The surface this nanobody covers is one face of a helix and the edge of a neighboring strand, where nonpolar side chains lie among charged ones. It belongs to an ArsC family transcriptional regulator from Campylobacter.

Target: MKLYGIKNCNSVKKAMIALEKFNFEFLDIKKIDKEILSSWLKQKTFEELINTNGTTAKKLALTKDKLKNLNKEELENLILENPSIIKRPVVEFKNEIFVSKEYEKLL

Starting nanobody: EVQLVESGGGLVQPGGSLRLSCAASGFTLSSAYSIGWVRRAPGKGEELVARIRIKDGITSYADSVKGRFTISADISKNTAYLQMNSLRVEDTAVYYCARGFVTIPSGGVIAAYWGQGTLVTVSS

Co-folded model of the target and the binder:
């Protein structure tokens, strides 16, 4: 099991406690590359991955409507340049990914 | 709020003993999967020295402390302990109690919750 997150994020801390018996690998979500992001996009949409309500999304004026007007390459570059807009955590287990609270399905 | 408070650190001579305590509040130890003791020596990363699985009391230790350190938990006092015997200069570190922790393959420890740490100095 891999848990992608940011240290000291409350949602990530909650996931680390809930998943503590899995002995997961912790990975910095801010350090993902295009290969990792592409693998996530095989299972999730940009709308499922991007938090439009966070501080960074507001600074970038990211709305759900704006996301619909960007192409795939533009959205991928946006995420890789601003990884804090990704919903946290992203949990990878047995070739599936679980975004935000979806890891609760494993409990 | 989840809190872990370490105590019992101090200055000790090589070969001496100390007992560290980790008082938990904001959760019961019986609800935790495991509790760990982590140390950070000057200029070094985090090292997991001991863990206890609360459900069944199974323990594990770093090779550097096996046979010298003993982790335990007292559910009734909501407190974990690290008994440190036959202390060496190399054991000098700040010792932290942790919950929701994992070791990193490149070295170090990540935890959801740490205490403030307690300093152990082993010097003649």
């Amino acid at each position: 099991m891999k848990l992608y997150g940011i240290k000291n994020c409350n949602s990530v801390k909650k996931a680390m406690i809930a998943l503590e018996k899995f002995n997961f690998e912790f990975l910095d979500i801010k350090k993902i590359d295009k290969e990792i992001l592409s693998s996530w996009l095989k299972q999730k949409t940009f709308e499922e991955l991007i938090n439009t309500n966070g501080t960074t999304a507001k600074k970038l004026a990211l709305t759900k409507d704006k996301l619909k007007n960007l192409n795939k390459e533009e959205l991928e570059n946006l995420i890789l340049e601003n990884p804090s807009i990704i919903k946290r955590p992203v949990v990878e287990f047995k070739n599936e990914i679980f975004v935000s609270k979806e890891y609760e399905k494993l409990l | 709020e989840v809190q872990l408070v370490e105590s019992g650190g101090g200055l000790v001579q090589p070969g001496g003993s100390l007992r560290l305590s980790c008082a938990a509040s904001g959760f019961t130890l019986s609800s935790a999967y495991s509790i760990g003791w982590v140390r950070r020596a000057p200029g070094k990363g985090e090292e997991l020295v001991a863990r206890i699985r609360i459900k069944d009391g199974i323990t594990s230790y770093a090779d550097s402390v096996k046979g010298r350190f003993t982790i335990s938990a007292d559910i009734s006092k909501n407190t974990a302990y690290l008994q440190m015997n036959s202390l060496r200069v190399e054991d000098t570190a700040v010792y932290y109690c942790a919950r929701g922790f994992v070791t990193i393959p490149s070295g170090g420890v990540i935890a959801a919750y740490w205490g403030q740490g307690t300093l152990v100095t082993v010097s003649s």

At the outset, the binder's CDR3 loop rests A112 against target K13, M16 and I17, with Y113 alongside, while V102 and I110 meet target F24 and F26, respectively. Binder R99 forms a salt bridge with target E20, which Y33 in CDR1 also touches.

Every structure here is computed, and every gain or loss is a calculated estimate, not a measurement. Each round mutates the parent sequence, meaning the best binder so far.

## Round 1: Three CDR3 positions

R99->I, G100->F and A112->W make predicted binding much weaker. Isoleucine cannot replace arginine's salt bridge to target E20, and two bulky rings arrive where tiny residues face the helix. No reliable pose emerges, so lost charge and crowding are only plausible explanations.

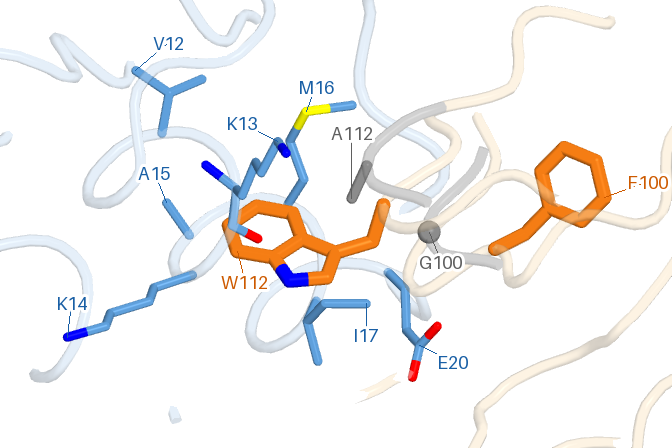
A112->W and G100->F are overlaid on the parent's pose near target K13, M16, I17 and E20, with old side chains gray, new ones orange and target residues blue. In every panel, a dashed line is a polar contact in that particular model; some don't hold up in repeat predictions, and the text doesn't count them.

## Round 2: Polar side chains at the periphery

T28->S, S34->Q and I104->S are expected to help. Positions 28 in CDR1 and 104 in CDR3 have no lasting contact before or after, and 34 still only grazes target E20. Binder P105 newly touches target E25, suggesting an indirect effect on the loop. All three mutations enter the parent sequence.

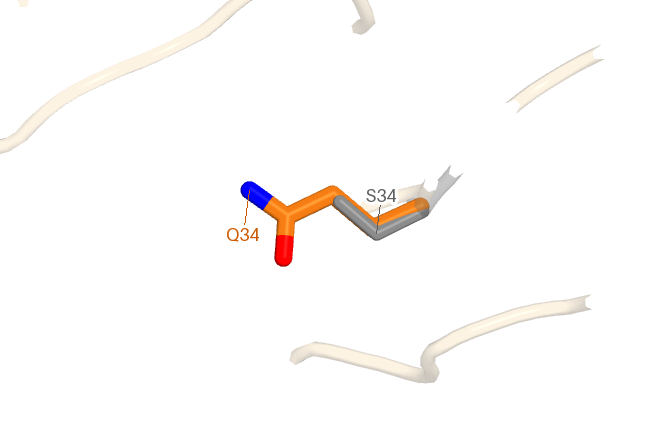
S34->Q is shown with no target residue close enough to draw.

## Round 3: Histidine and tyrosine

The calculation strongly disfavors Y33->H with A112->Y. In the parent, Y33 lies against target E20 and K21, and A112 sits against the helix. A tyrosine may not fit in place of that methyl group, but the variant cannot be placed reliably, and either mutation could be responsible.

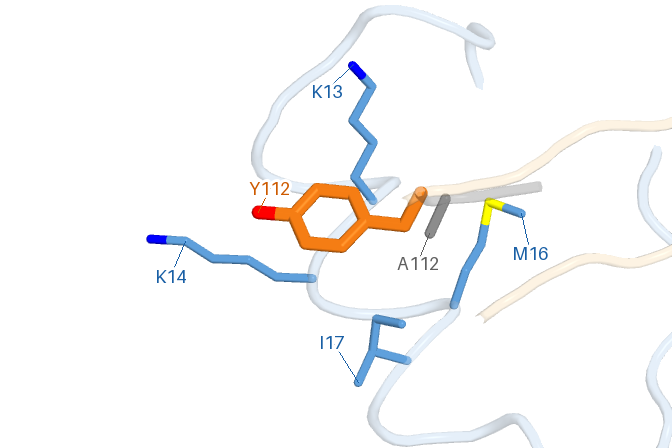
A112->Y appears beside target K13, K14, M16 and I17.

## Round 4: Charges facing the helix

Q34->Y, G100->E and A112->R are predicted to be very harmful. The original residues at 34 and 100 both brush target E20. No convincing complex forms, perhaps because the new glutamate repels that acid while the arginine crowds the like-charged target K13.

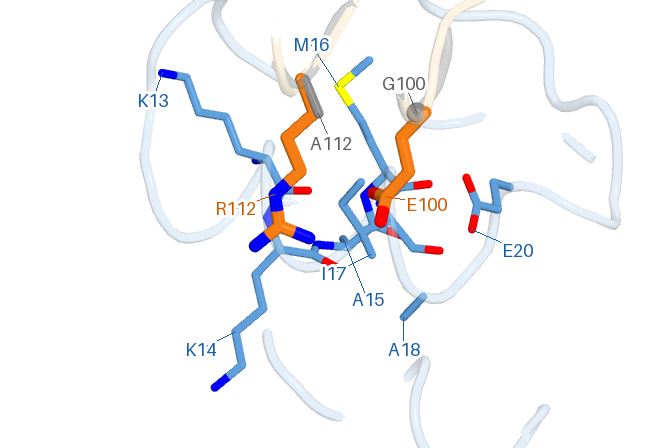
A112->R and G100->E are laid onto the parent's pose near target K13, M16, I17 and E20.

## Round 5: A ring and an acid

Predicted binding is stronger with S31->F and G108->E. Position 108 in CDR3 goes from no steady contact to a salt bridge with target K7, while 31 in CDR1 loses its faint touch on target E20. Binder Q34 and the backbone of G100 gain hydrogen bonds to that glutamate. The new charge pair is a likely contributor, though it is not tested alone. Both mutations are kept.

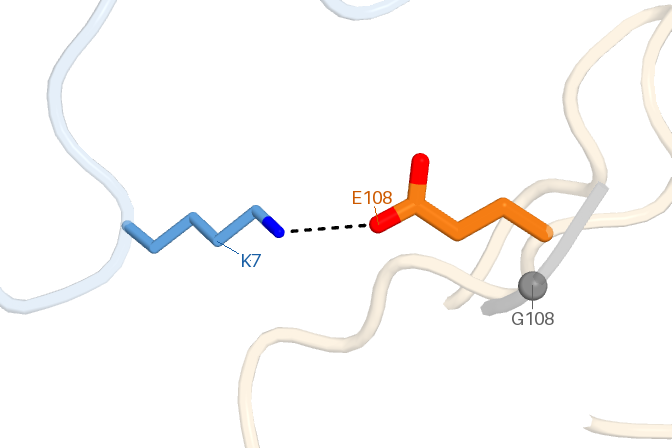
G108->E is shown with target K7.

## Round 6: Serine and methionine

T103->S and A111->M, both in CDR3, are expected to hurt considerably. Position 103 stays free of steady contacts, and 111 still just skims target M16. The cost may lie around target E20, which trades its bonds to binder Q34 and G100 for a backbone hydrogen bond with Y33 and a salt bridge with R99.

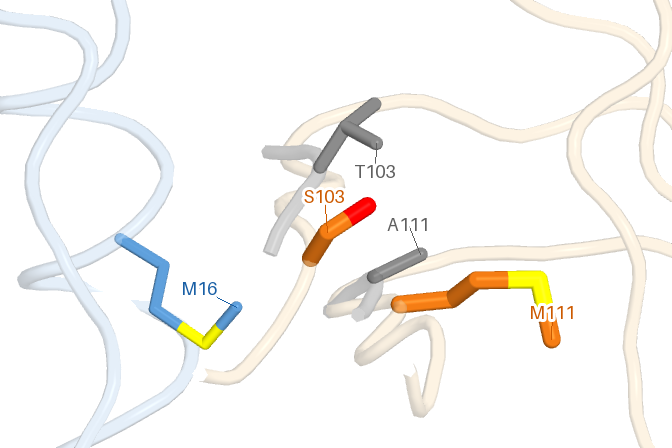
A111->M and T103->S are shown with target M16.

## Round 7: Two serines

F31->S with T103->S is predicted to diminish binding. Neither position holds the target before or after. Target E20 again switches from binder Q34 and G100 to Y33 and R99, and binder P105 returns to target E25, so the effect appears indirect.

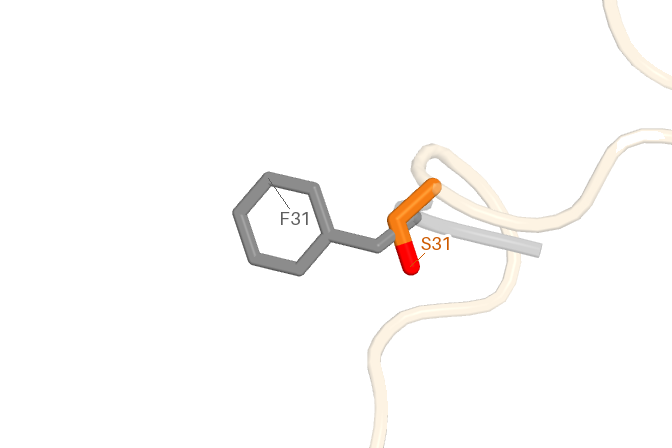
F31->S is shown with no target residue in drawing range.

## Round 8: Replacing two tyrosines

Y33->T and Y113->E leave predicted binding far weaker. Threonine keeps the packing against target E20 and K21, but glutamate at 113 loses target K13 and scarcely reaches I17. An acid is probably a poor substitute for a ring on this nonpolar patch, although the hydrogen bonds from binder Q34 and G100 also disappear.

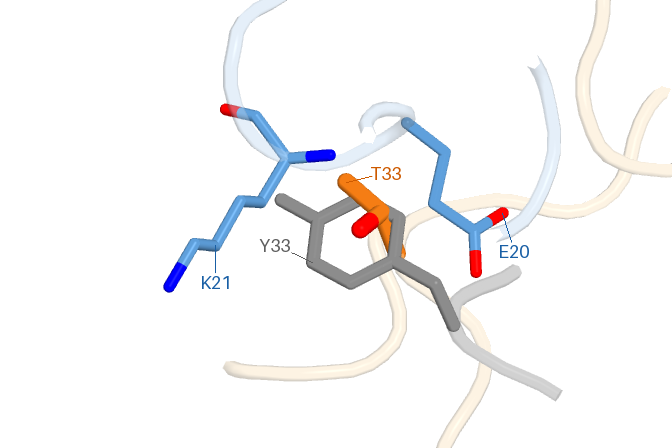
Y33->T appears beside target E20 and K21.

## Round 9: Combining earlier mutations

F31->S, T103->S and A111->M together are disfavored by the calculation. S103 now grazes target F26, position 111 still skims target M16, and binder Q34 lets go of target E20. The loss is smaller than in round 6, which differs only by keeping F31, but the contacts do not show why.

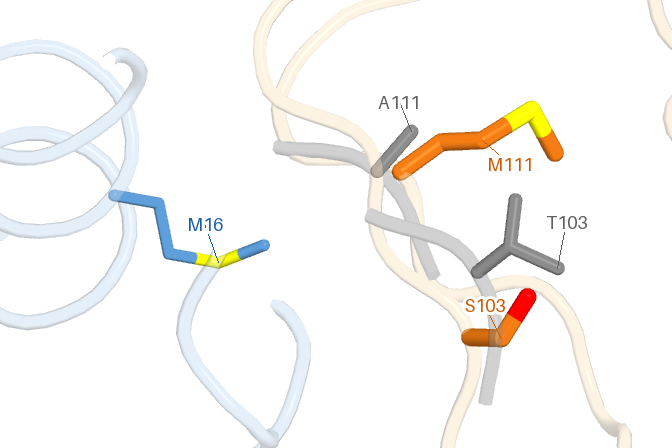
A111->M and T103->S are drawn with target M16.

## Round 10: The end of CDR3

A112->R with Y113->A is predicted to diminish binding sharply. Both original residues lie against target K13 and I17, and the variant has no dependable pose. The pair may overfill one site while stripping packing from the next.

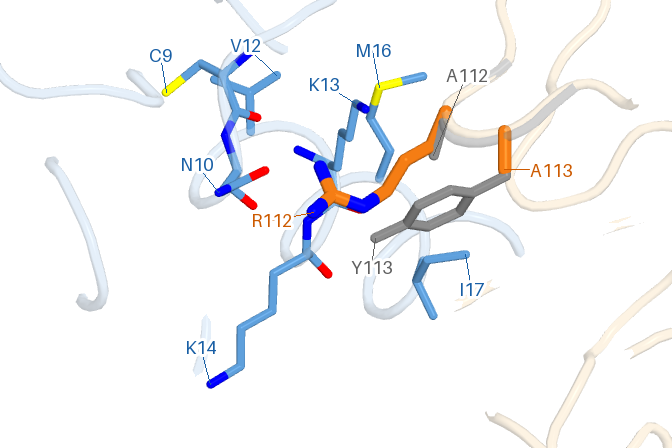
A112->R and Y113->A are superimposed on the parent's pose near target K13, M16 and I17.

## Round 11: The middle of CDR3

T103->S, S106->D and V109->L are expected to hurt badly. None of these positions has a steady contact in the parent, and afterward only S103 brushes target F24 and F26. Binder V102 loses target N23, while binder P105 gains target E25 and L27. These modest shifts do not explain so large a drop.

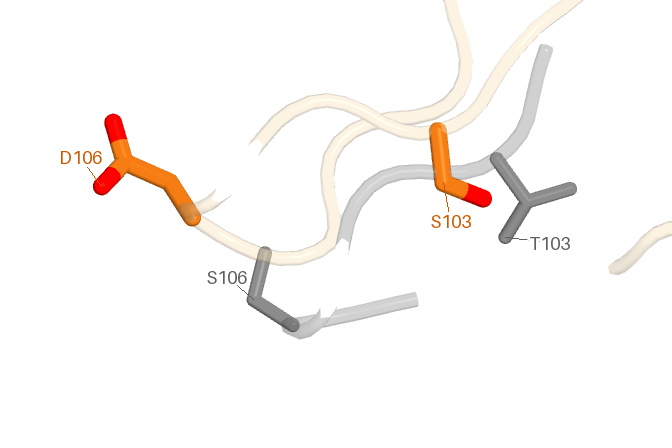
T103->S and S106->D are shown with no target residue near enough to draw.

## Round 12: Threonine, aspartate and glycine

S104->T, S106->D and A111->G are heavily disfavored by the calculation. Of the original residues, only A111 reaches the target, lightly, at M16, yet the variant finds no clear binding position. Glycine might loosen CDR3, but direct contacts offer little explanation.

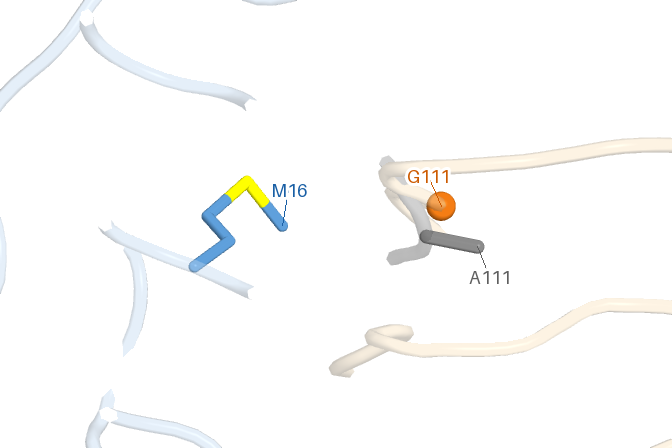
A111->G appears next to target M16.

## Round 13: A ring and two charges

Predicted binding is much weaker after Q34->F, F101->R and A112->D. Phenylalanine cannot make glutamine's hydrogen bond to target E20, which the backbone of binder F101 also engages. Aspartate would bring charge against the nonpolar target M16 and I17. Without a trustworthy pose, these possible costs remain inferences.

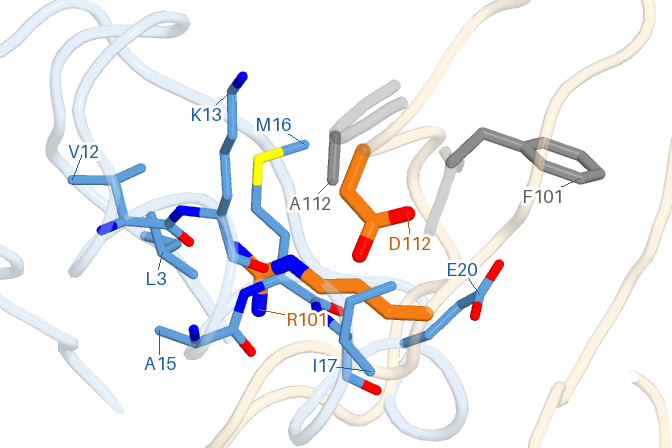
A112->D and F101->R are laid onto the parent's pose near target K13, M16, I17 and E20.

## Round 14: Nonpolar swaps

F101->V and I110->L are predicted to be very harmful. The parent's I110 lies against target K7 and F26, and its F101 backbone bonds to target E20. The variant cannot be placed with confidence, suggesting that side-chain shape matters at one or both positions even when nonpolar character is preserved.

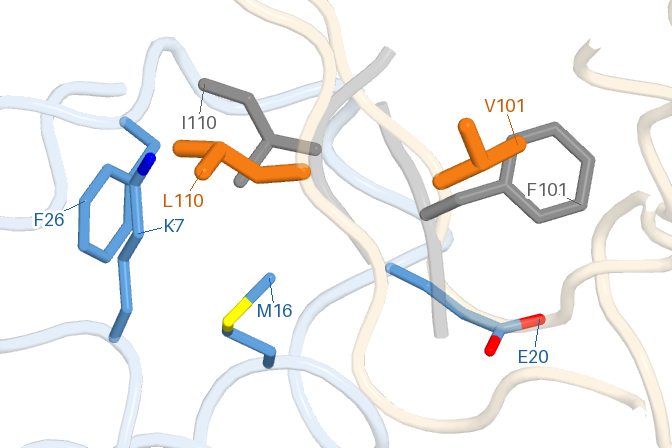
I110->L and F101->V are shown with target K7, M16, E20 and F26.

## Round 15: Three packing positions

The calculation strongly disfavors Y33->Q, V102->S and A112->F. Serine offers less nonpolar surface where valine meets target N23 and F24, and glutamine removes the ring beside target E20 and K21. As with every larger residue tried at 112, no reliable pose results, though other mutations always accompany that change.

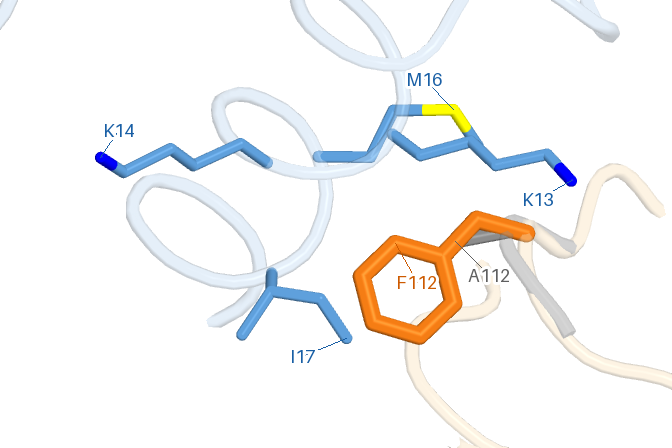
A112->F is overlaid on the parent's pose beside target K13, K14, M16 and I17.

## Round 16: Adding hydroxyl groups

F101->Y with I110->T is expected to hurt greatly. Threonine still meets target K7 and F26, probably with less effective nonpolar packing. Position 101 loses its backbone hydrogen bond to target E20, binder Q34 also releases that glutamate, and binder V102 leaves target N23.

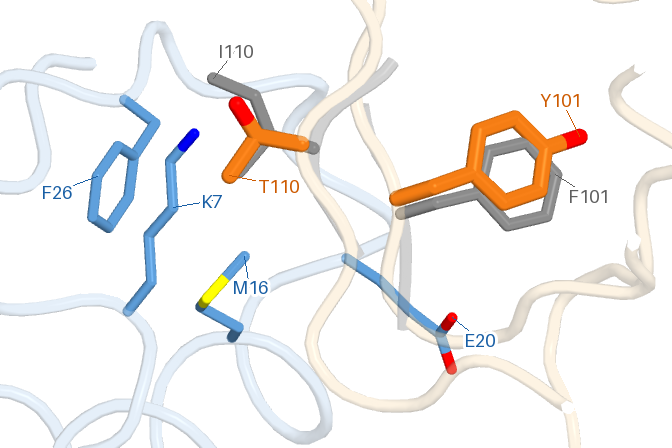
I110->T and F101->Y appear with target K7, M16, E20 and F26.

## Round 17: Revisiting 28, 103 and 111

S28->T, T103->S and A111->M are predicted to boost binding, and all three are carried forward. The pose shifts. Position 103, previously without a steady partner, now lies against target F26 and hydrogen bonds to its backbone. Position 111 exchanges a faint touch on target M16 for a backbone hydrogen bond to target K7.

The binder's framework joins in, with V2 against target I17 and E46 forming a salt bridge to target K7. Binder R99 pairs with target E20 again, while binder Y33 loses its packing and Q34 its hydrogen bond.

Only the restored T28 separates this variant from round 6, yet it makes no steady target contact. It may act through loop shape, but the contacts cannot settle that.

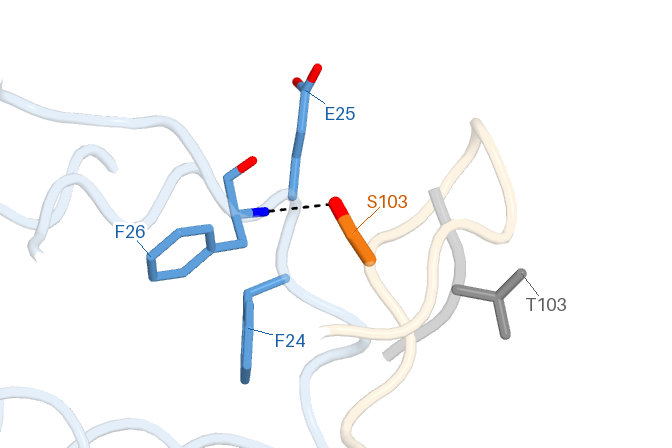
T103->S is shown beside target F24, E25 and F26.

## Round 18: Aromatic substitutions

R99->Y, F101->Y and Y113->H make predicted binding far weaker. In the new parent sequence, R99 pairs with target E20, F101 covers target M16, I17 and E20, and Y113 rests on target N8. No convincing pose remains, possibly because the salt bridge is removed while both packing rings are altered.

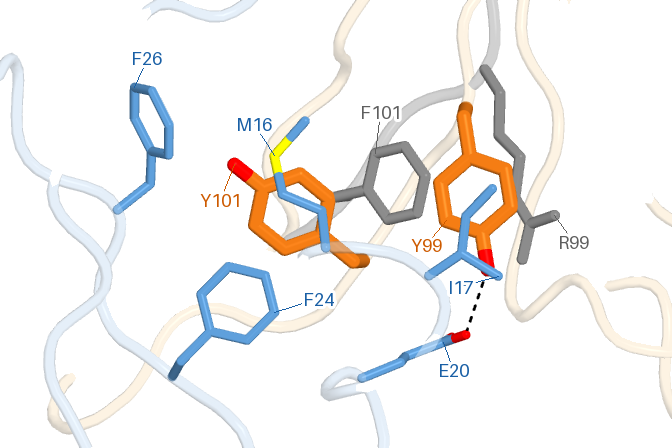
F101->Y and R99->Y are drawn with target M16, I17, E20, F24 and F26.

## Round 19: Valine and proline

S104->V with M111->P is predicted to be highly harmful. The parent's S104 touches target N23 and bonds backbone to backbone with target F24, while M111 makes a backbone hydrogen bond to target K7. Proline lacks an amide hydrogen, and both replacements restrict the backbone, which may explain why no dependable pose is found.

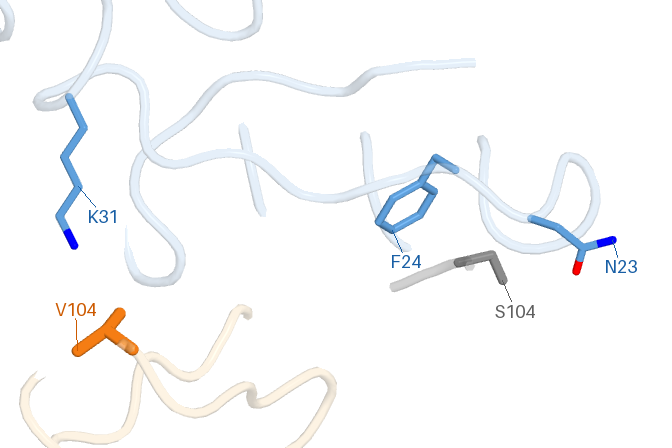
S104->V is laid onto the parent's pose near target N23, F24 and K31.

## What this target wants

The best design comes from round 17, with predicted binding much stronger than at the start and a confidently modeled interface. It carries S31->F, S34->Q, T103->S, I104->S, G108->E and A111->M.

Final nanobody: EVQLVESGGGLVQPGGSLRLSCAASGFTLSFAYQIGWVRRAPGKGEELVARIRIKDGITSYADSVKGRFTISADISKNTAYLQMNSLRVEDTAVYYCARGFVSSPSGEVIMAYWGQGTLVTVSS

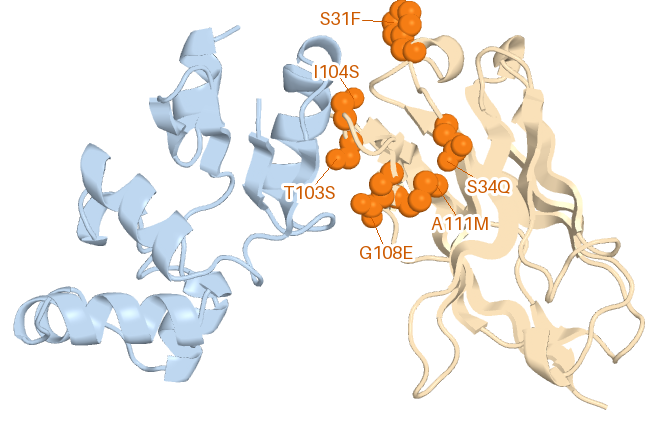
The final complex shows the target in pale blue and the binder in pale orange, with side chains that differ from the start as orange spheres.

Along the target's helix, the predictions favor nonpolar cover for K13, M16 and I17, supplied by binder F101, A112 and the framework's V2 and W114. They also favor opposite charges for target E20 and K7, supplied in the final pose by binder R99 and E46. Binder E108 forms its salt bridge only in the earlier pose.

At the strand and nearby loops, the favored binder has I110 against target K7 and F26, and small serines at 103 and 104 beside the backbone of target F26 and F24. Binder M111 and Y113 add backbone hydrogen bonds, and the tyrosine rests on target N8, so loop shape probably matters as well as side-chain chemistry.

The calculations disfavor combinations that put bulk or charge at binder positions 100 or 112, replace R99, F101, I110 or Y113, or place glycine or proline at 111. Because the mutations come in groups, these are patterns, not verdicts on single residues. Context matters too: serine at 103 and methionine at 111 are favored here only when threonine occupies position 28.